# Side-chain replacements in a minibinder against RsfS

The binder covers a surface of the ribosomal silencing factor RsfS from Verrucomicrobiota that comprises several strands, neighbouring loops and a short helix. It is a 63-residue minibinder that approaches mainly through its fourth helix, with additional contacts from its first. All structures are predicted, and every outcome is computed from their interfaces rather than measured.

Target sequence: MSTKTKAELKGEELLAICCKTLDDAKAENIVALDVRGVSSITNYLVLASALAEPHLRALRRDLDKALKDHKVKILGVDEGDFSGWAVVDAFDVMIHLFSPETRDTYKLEALWKDGVSVDVEKLLGA

Starting binder: SRMEAIFKYMDENYAEYETPEELLEEFAEVYGVSLEAIRRRKQLVKKVEVYFEALKRILRAAQ

Folding the sequences together gives this model.
Amino acid sequence: MSTKTKAELKGEELLAICCKTLDDAKAENIVALDVRGVSSITNYLVLASALAEPHLRALRRDLDKALKDHKVKILGVDEGDFSGWAVVDAFDVMIHLFSPETRDTYKLEALWKDGVSVDVEKLLGA
Amino acid sequence: SRMEAIFKYMDENYAEYETPEELLEEFAEVYGVSLEAIRRRKQLVKKVEVYFEALKRILRAAQ
Repeated sequence: MSTKTKAELKGEELLAICCKTLDDAKAENIVALDVRGVSSITNYLVLASALAEPHLRALRRDLDKALKDHKVKILGVDEGDFSGWAVVDAFDVMIHLFSPETRDTYKLEALWKDGVSVDVEKLLGA
Repeated sequence: SRMEAIFKYMDENYAEYETPEELLEEFAEVYGVSLEAIRRRKQLVKKVEVYFEALKRILRAAQ
């Protein structure tokens, strides 16, 4: 029968689930930014690097599964070409997955450096 | 690619627009592409939104 897991995940709890999923799947250079008060689009940004395109697709699938298992709604995904940059938008948390080349091209973290850096190691250990 | 063209246009013109929707509308007209086709690509639209917001914030902070 249906799960009764309440979807009352707080931003930091959801953030921790996302970062843990990425860390378990060996994503590199995981960065989390608290953008509350500076962004109208989301409350937290997560950026992470994949080693290659197949790894990027695996990370996206792992996130989709983890979010679905916790009954977290995400924006529907089109069949489009990701070209080394995939977005998983869970509304309160927005995750950006990059190949290394694409991360260097767009430098999204630098554009958002006014966000408050979140200690990912602490999230994973707490 | 379509994303590269949109991002180049955005980098050069973001100051002229109040919203990413307005930027995409003008891009579609100037480049003769379907705005509806762009809008259906949710990944692309979301990338434009997050990048555009950051650029506008940097512009505001510079003045």

Each mutant is built on and compared with the template, the best design so far. Replaced residues belong to the binder, and the partners they touch belong to the target.

## p.Arg41Val, p.Val50Ile, p.Glu53Met, p.Arg57Glu

Binder Arg41 grazes Asp78 and Asp81, while Val50 sits against Met94, His96, Leu108 and Trp112. Glu53 hydrogen-bonds to Ser39 and Ser40, and Arg57 forms a salt bridge with Asp114.

The mutant ranks far lower. Val41 has no steady partner, Ile50 trades Leu108 for Val87, and Met53 touches only Ile41. Glu57 reaches Ser40 but loses the salt bridge. The forfeited polar contacts probably contribute.

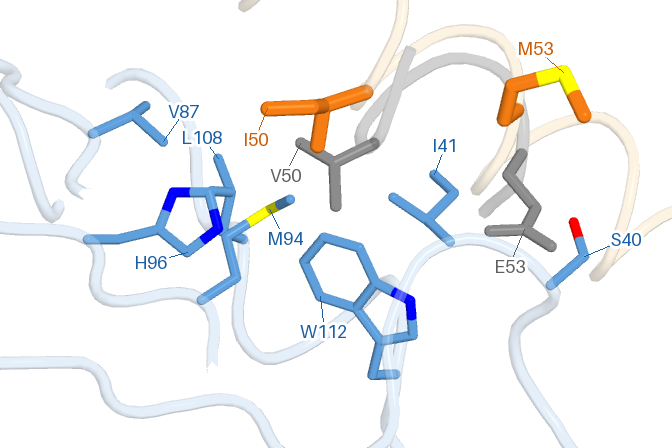
Binder p.Val50Ile and p.Glu53Met near Ser40, Ile41 and Trp112, with old side chains gray, new ones orange and target residues blue. Throughout, dashed lines are the polar contacts of just the one model drawn; the discussion ignores those that don't recur across predictions.

## p.Gln43Lys, p.Glu49Met, p.Glu53Tyr, p.Arg57Trp

Gln43 hydrogen-bonds to Asp78 and the Val87 backbone, and Glu49 brushes Ile41. Glu53 and Arg57 hold the target's Val38–Ser40 loop.

These replacements are predicted to be very harmful. No reliable pose emerges, although large aromatics plausibly fit poorly where charged groups bonded to the loop.

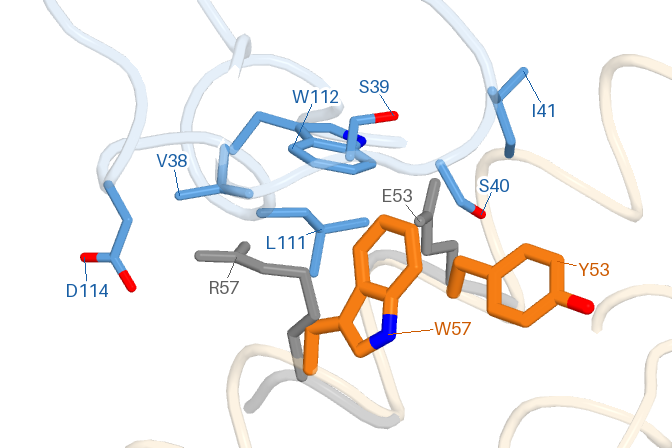
p.Arg57Trp and p.Glu53Tyr, overlaid on the template's pose, near Val38, Ser40 and Asp114.

## p.Gln43His, p.Ala54Gly, p.Ile58Gln

Gln43 lies against Asp78 and Val87. Ala54 touches Leu111 and Trp112, and Ile58 touches Leu111.

This mutant outperforms the template in silico and replaces it. His43 extends across Leu75–Asp78 and Val87, adding hydrogen bonds to the Leu75 and Gly76 backbone. Gly54 makes little contact, while Gln58 bonds to the Leu111 backbone. The new backbone bonds may explain the gain, but no replacement is tested alone.

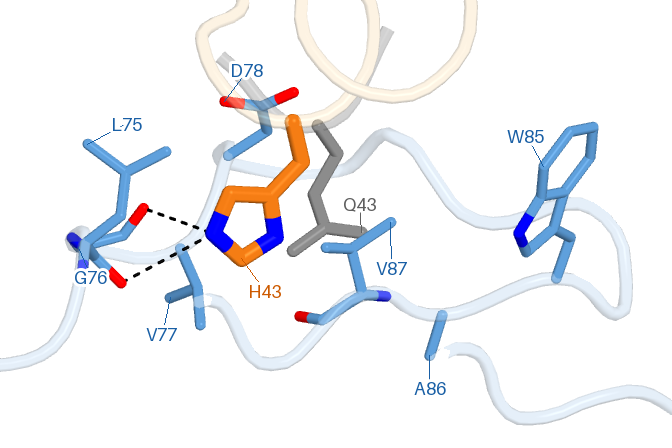
p.Gln43His beside Leu75, Gly76, Asp78 and Val87.

## p.Arg41Met, p.Lys42Ala, p.Tyr51Phe, p.Glu53Phe

Arg41 skims Asp78, and Lys42 touches Leu75 while bonding to Asp78 through its backbone. Tyr51 rests on Tyr106 and Leu111, and Glu53 bonds to Ser39 and Ser40.

By the model, the mutant is much less likely to bind. Met41 and Phe51 keep their predecessors' partners, but Ala42 loses the Asp78 bond. Phe53 cannot hydrogen-bond to the serines, a likely cost.

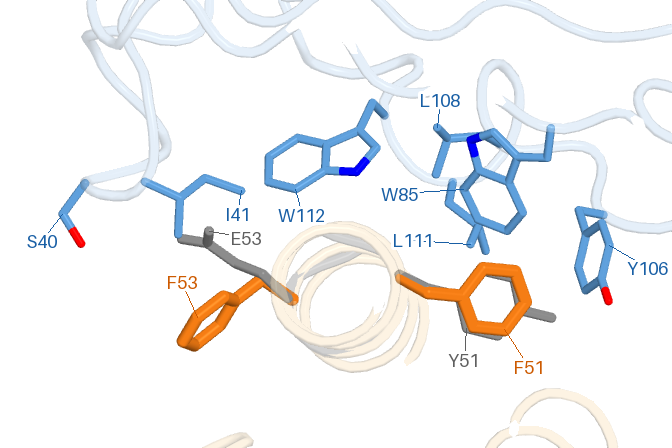
p.Glu53Phe and p.Tyr51Phe near Ser40, Tyr106 and Trp112.

## p.His43Lys, p.Lys46Glu, p.Glu49Asp, p.Glu53Gly

His43 spans Leu75–Asp78, and Lys46 forms a salt bridge with Asp89. Glu49 is peripheral, whereas Glu53 engages the serines.

The set is predicted to destabilize the complex greatly. Glu46 places negative charge beside Asp89, probably turning attraction into repulsion. Lys43 loses Val87, and Gly53 abandons the serines.

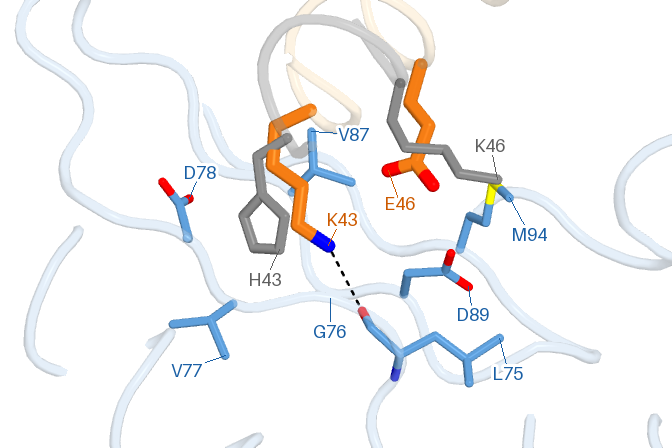
p.His43Lys and p.Lys46Glu near Asp78, Val87 and Asp89.

## p.Leu44Val, p.Lys46Arg, p.Glu53Arg, p.Leu55Ile

The Leu44 backbone bonds to Asp78, Lys46 pairs with Asp89, Glu53 bonds to the serines, and Leu55 touches Leu111.

The mutant ranks lower. Arg46 preserves the salt bridge and Ile55 the Leu111 contact. The deficit may come from Val44 and Arg53 losing their hydrogen bonds, or from binder Met3 leaving Trp85 and Tyr106.

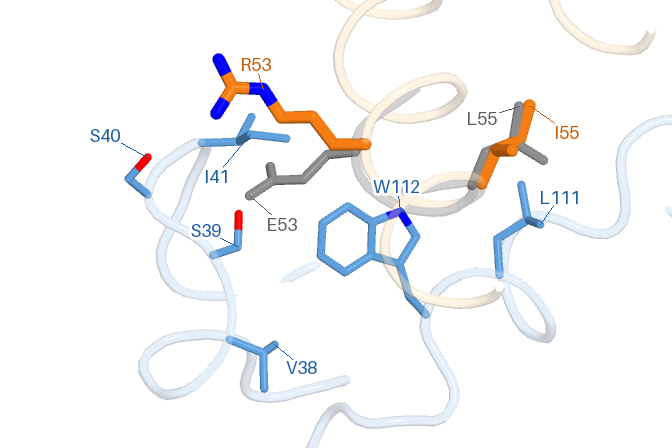
p.Glu53Arg and p.Leu55Ile near Ser40, Leu111 and Trp112.

## p.Leu44Pro, p.Lys46Ile, p.Lys47Arg

Leu44 bonds to Asp78 and Lys46 to Asp89. Lys47 lies along Trp85 and Val87, hydrogen-bonding to the Trp85 backbone.

The combination underperforms badly in silico. The pose shifts, and although Arg47 pairs with Asp78, Ile46 loses Asp89. Pro44 lacks a backbone amide hydrogen, which probably explains its missing bond to Asp78.

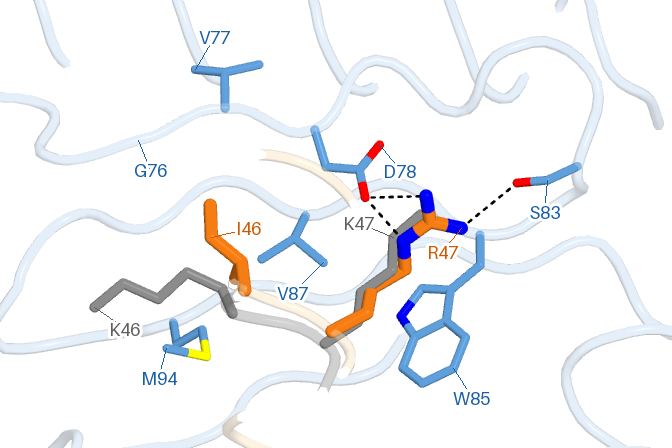
p.Lys47Arg and p.Lys46Ile near Asp78, Trp85 and Val87.

## p.Glu49Asp, p.Leu55Val, p.Gln58Leu

Glu49 lies at the edge of Ile41. Leu55 and Gln58 both touch Leu111, and Gln58 also bonds to its backbone.

The model finds this mutant less likely to bind. Packing partners are unchanged, but Leu58 cannot make the hydrogen bond, which may account for the decline.

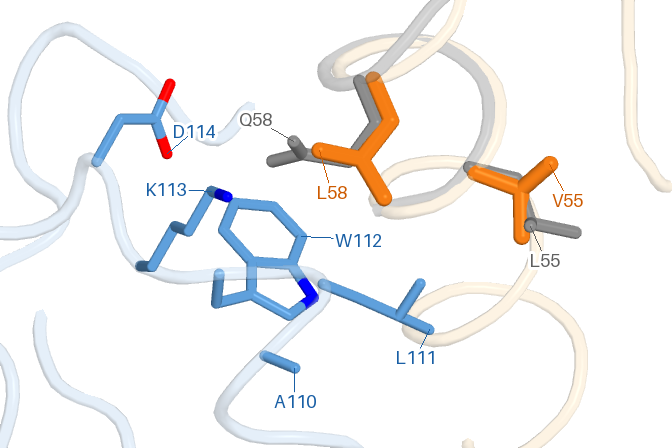
p.Gln58Leu and p.Leu55Val near Ala110 and Leu111.

## p.Phe7Met, p.Met10Ile, p.Glu21Asp, p.Val50Thr

Phe7, in the first helix, rests on Trp85 and Tyr106, while Met10 and Glu21 have no steady partners. Val50 sits among Leu45, His96, Leu108 and Trp112.

The replacements are predicted to be helpful, and this mutant becomes the template. Met7 keeps both aromatic partners, and Ile10 and Asp21 stay off the interface. Thr50, similar in size to valine, adds a hydrogen bond to His96. That bond is a plausible but unisolated cause, and it comes as Glu53 loses some contact with Ser40 and Ile41.

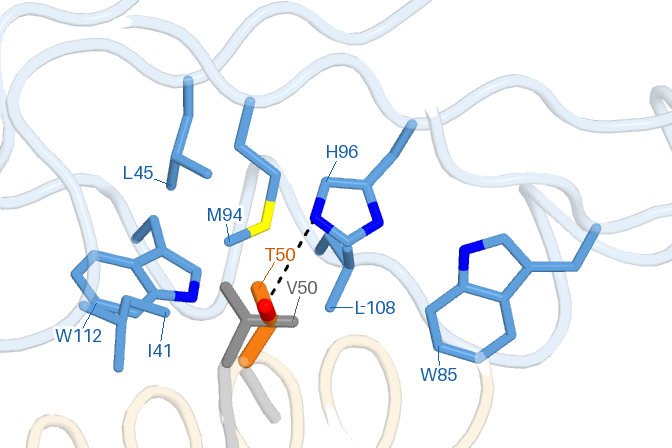
p.Val50Thr among Ile41, His96, Leu108 and Trp112.

## p.His43Ser, p.Thr50Ile, p.Arg57Glu, p.Gln58Lys

His43 covers Leu75–Asp78, Thr50 bonds to His96, and Arg57 pairs with Asp114. Gln58 now bonds to the Ala110 backbone.

A steep fall in rank follows. Ser43 covers less of the loop, Ile50 loses His96, and Lys58 loses Ala110. Glu57 sits near Asp114 and probably repels it.

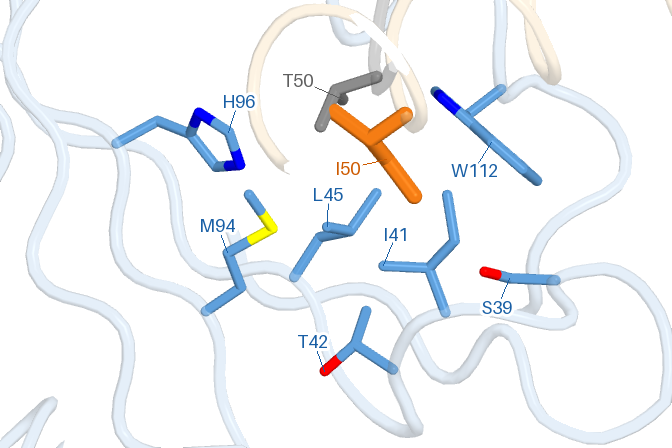
p.Thr50Ile near Ile41, Met94, His96 and Trp112.

## p.Lys46Met, p.Thr50Gly, p.Gln58Tyr

Lys46, Thr50 and Gln58 make polar contacts with Asp89, His96 and Ala110, respectively.

Predicted binding becomes far less likely. The model cannot place the binder with confidence, perhaps because methionine removes the charge and glycine leaves a cavity beside Trp112.

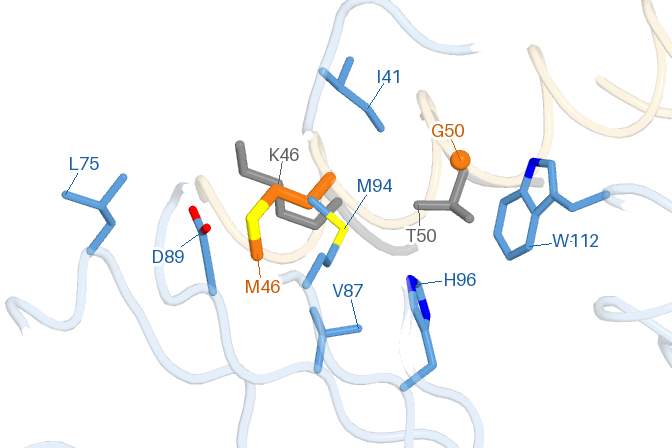
p.Thr50Gly and p.Lys46Met near Asp89, His96 and Trp112.

## p.Arg41Ile, p.Lys47Ile, p.Glu53Asn, p.Gly54Ser

In this template Arg41 forms a salt bridge with Asp81. Lys47 and Glu53 bond to the Trp85 and Ser40 backbones, respectively, and Gly54 grazes Leu111 and Trp112.

The mutant falls far below the template in silico. No dependable pose is found, though isoleucine could supply neither the salt bridge nor the Trp85 bond.

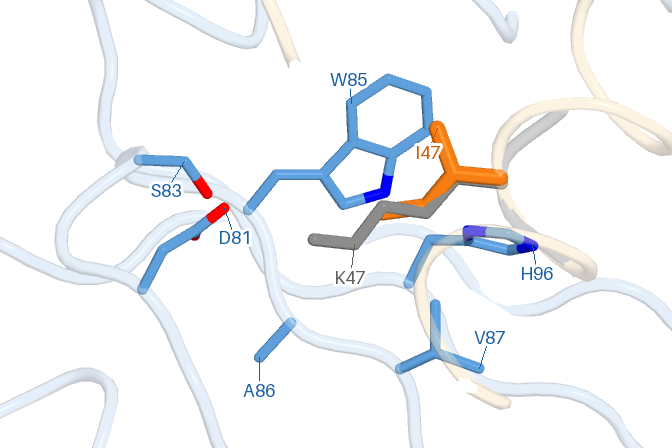
p.Lys47Ile, superposed on the template's pose, near Trp85 and Val87.

## p.His43Ser, p.Lys47Phe, p.Thr50Ile, p.Gln58Lys

His43, Lys47 and Gln58 bond to the backbones of Gly76, Trp85 and Ala110, respectively, and Thr50 bonds to His96.

Substantial destabilization of the complex is predicted. Ser43 bonds to Asp78 and Val87 instead, and Phe47 leaves Trp85 for His96, Phe98, Tyr106 and Leu108. Ile50 and Lys58 lose their side-chain hydrogen bonds, and the new hydrophobic packing apparently does not compensate.

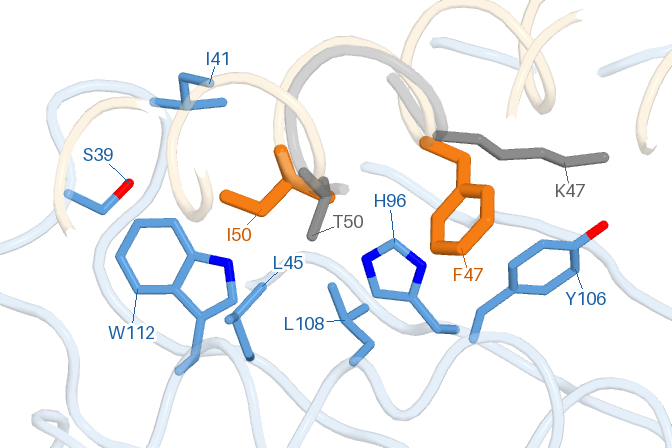
p.Thr50Ile and p.Lys47Phe near His96, Tyr106 and Leu108.

## p.His43Thr, p.Lys47Ile, p.Tyr51Gln, p.Glu53Gln

His43 and Lys47 both touch Val87, Tyr51 covers Tyr106, Leu108 and Leu111, and Glu53 bonds to Ser40.

This mutant ranks much lower. Its pose is too uncertain to interpret, but glutamine is probably a poor match for the hydrophobic patch under Tyr51.

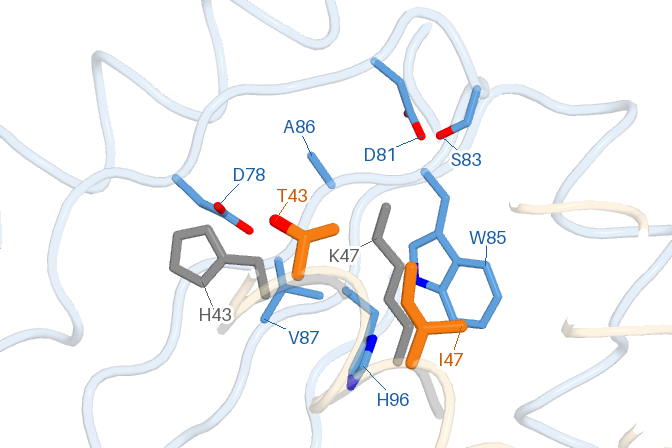
p.His43Thr and p.Lys47Ile, placed on the template's pose, near Asp78, Trp85 and Val87.

## p.Lys42Glu, p.Tyr51Trp, p.Leu55Tyr

Lys42 touches Leu75, Tyr51 lies on Tyr106, Leu108 and Leu111, and Leu55 also meets Leu111.

The model predicts considerable harm. All these contacts persist, and Trp51 adds Trp85 and a bond to the Tyr106 backbone, so the contacts do not explain the result.

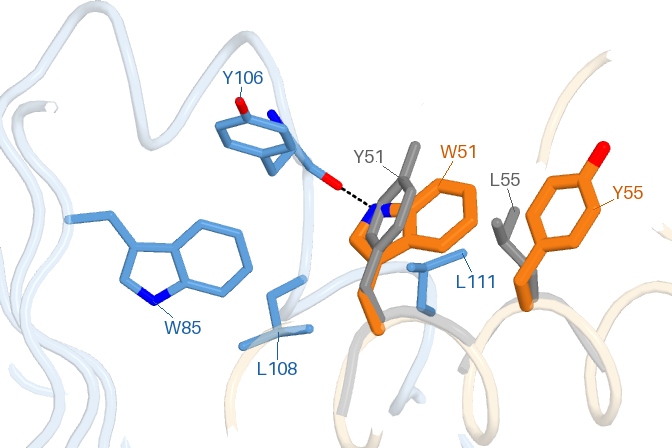
p.Tyr51Trp and p.Leu55Tyr near Trp85, Tyr106 and Leu111.

## p.Met3Arg, p.Glu4Tyr, p.Met7Ala, p.Leu55Val

Met3 touches Ser83 and Trp85, Glu4 skims Tyr106, Met7 bridges Trp85 and Tyr106, and Leu55 meets Leu111.

In silico, the mutant underperforms by a wide margin. Tyr4 and Val55 keep the same partners, but Arg3 disengages, Ala7 reaches only Tyr106, and binder Thr50 loses its His96 bond. Reduced cover of Trp85 is a likely factor.

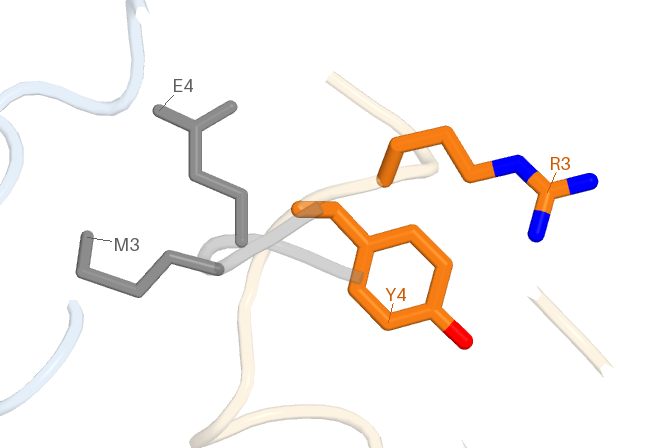
p.Met3Arg and p.Glu4Tyr, with the old binder overlaid on the new pose and no target residue near enough to draw.

## p.His43Phe, p.Lys47Leu, p.Glu53Asp, p.Arg57Met

His43, Lys47, Glu53 and Arg57 bond to the backbones of Gly76, Trp85, Ser40 and Val38, respectively. Arg57 also pairs with Asp114.

The mutant is far less likely to bind, according to the model. Each new residue retains some packing, but all those polar contacts disappear. Three of the side chains are now nonpolar, and Asp53 is probably too short.

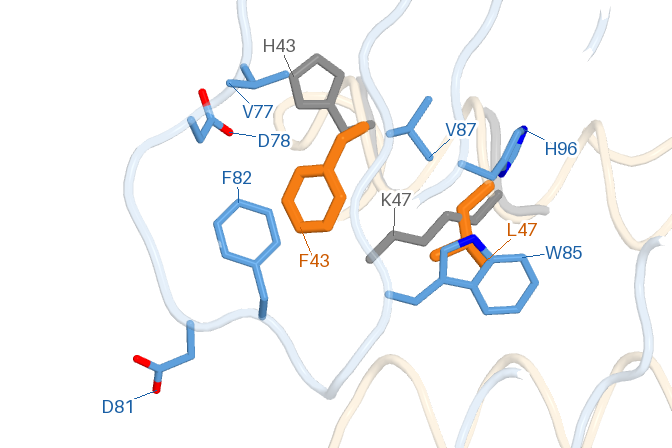
p.His43Phe and p.Lys47Leu near Val77, Phe82, Trp85 and Val87.

## The final design and the target's preferences

The best design combines p.Gln43His, p.Ala54Gly and p.Ile58Gln with p.Phe7Met, p.Met10Ile, p.Glu21Asp and p.Val50Thr. It ranks higher than the starting binder, and its interface is predicted with confidence.

Final binder: SRMEAIMKYIDENYAEYETPDELLEEFAEVYGVSLEAIRRRKHLVKKVETYFEGLKRQLRAAQ

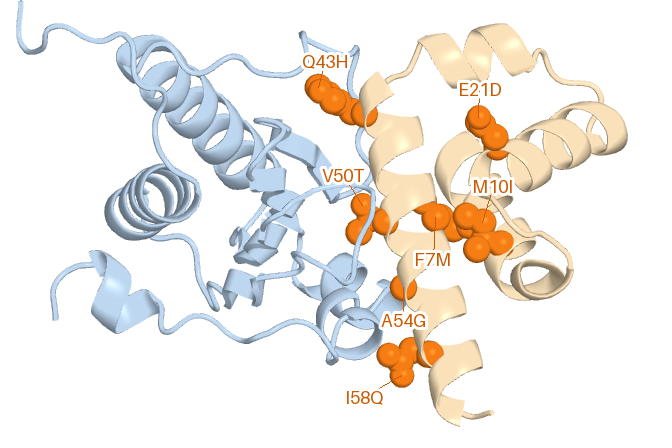
The final complex, with the target pale blue, the binder pale orange and side chains that differ from the start as orange spheres.

Because replacements come in groups, preferences at single positions are inferences. The predictions favor a fourth helix that combines packing with hydrogen bonds to the target's exposed backbone. Binder His43 suits the Leu75–Asp78 loop, Lys47 suits Trp85, Glu53 suits Ser40, and Gln58 suits the Ala110–Leu111 backbone. Positive charges at binder positions 46 and 57 complement target Asp89 and Asp114.

Small, polar Thr50 fits beside the target's His96 and Trp112. Binder Tyr51 and Leu55 cover the hydrophobic patch around Leu111, while Met3 and Met7 cover Trp85.

The predictions disfavor acidic residues at binder positions 46 and 57, proline at 44, and reduced hydrophobic cover from the first helix. Above all, they weigh against exchanging hydrogen-bonding side chains for purely hydrophobic ones, even where packing is preserved.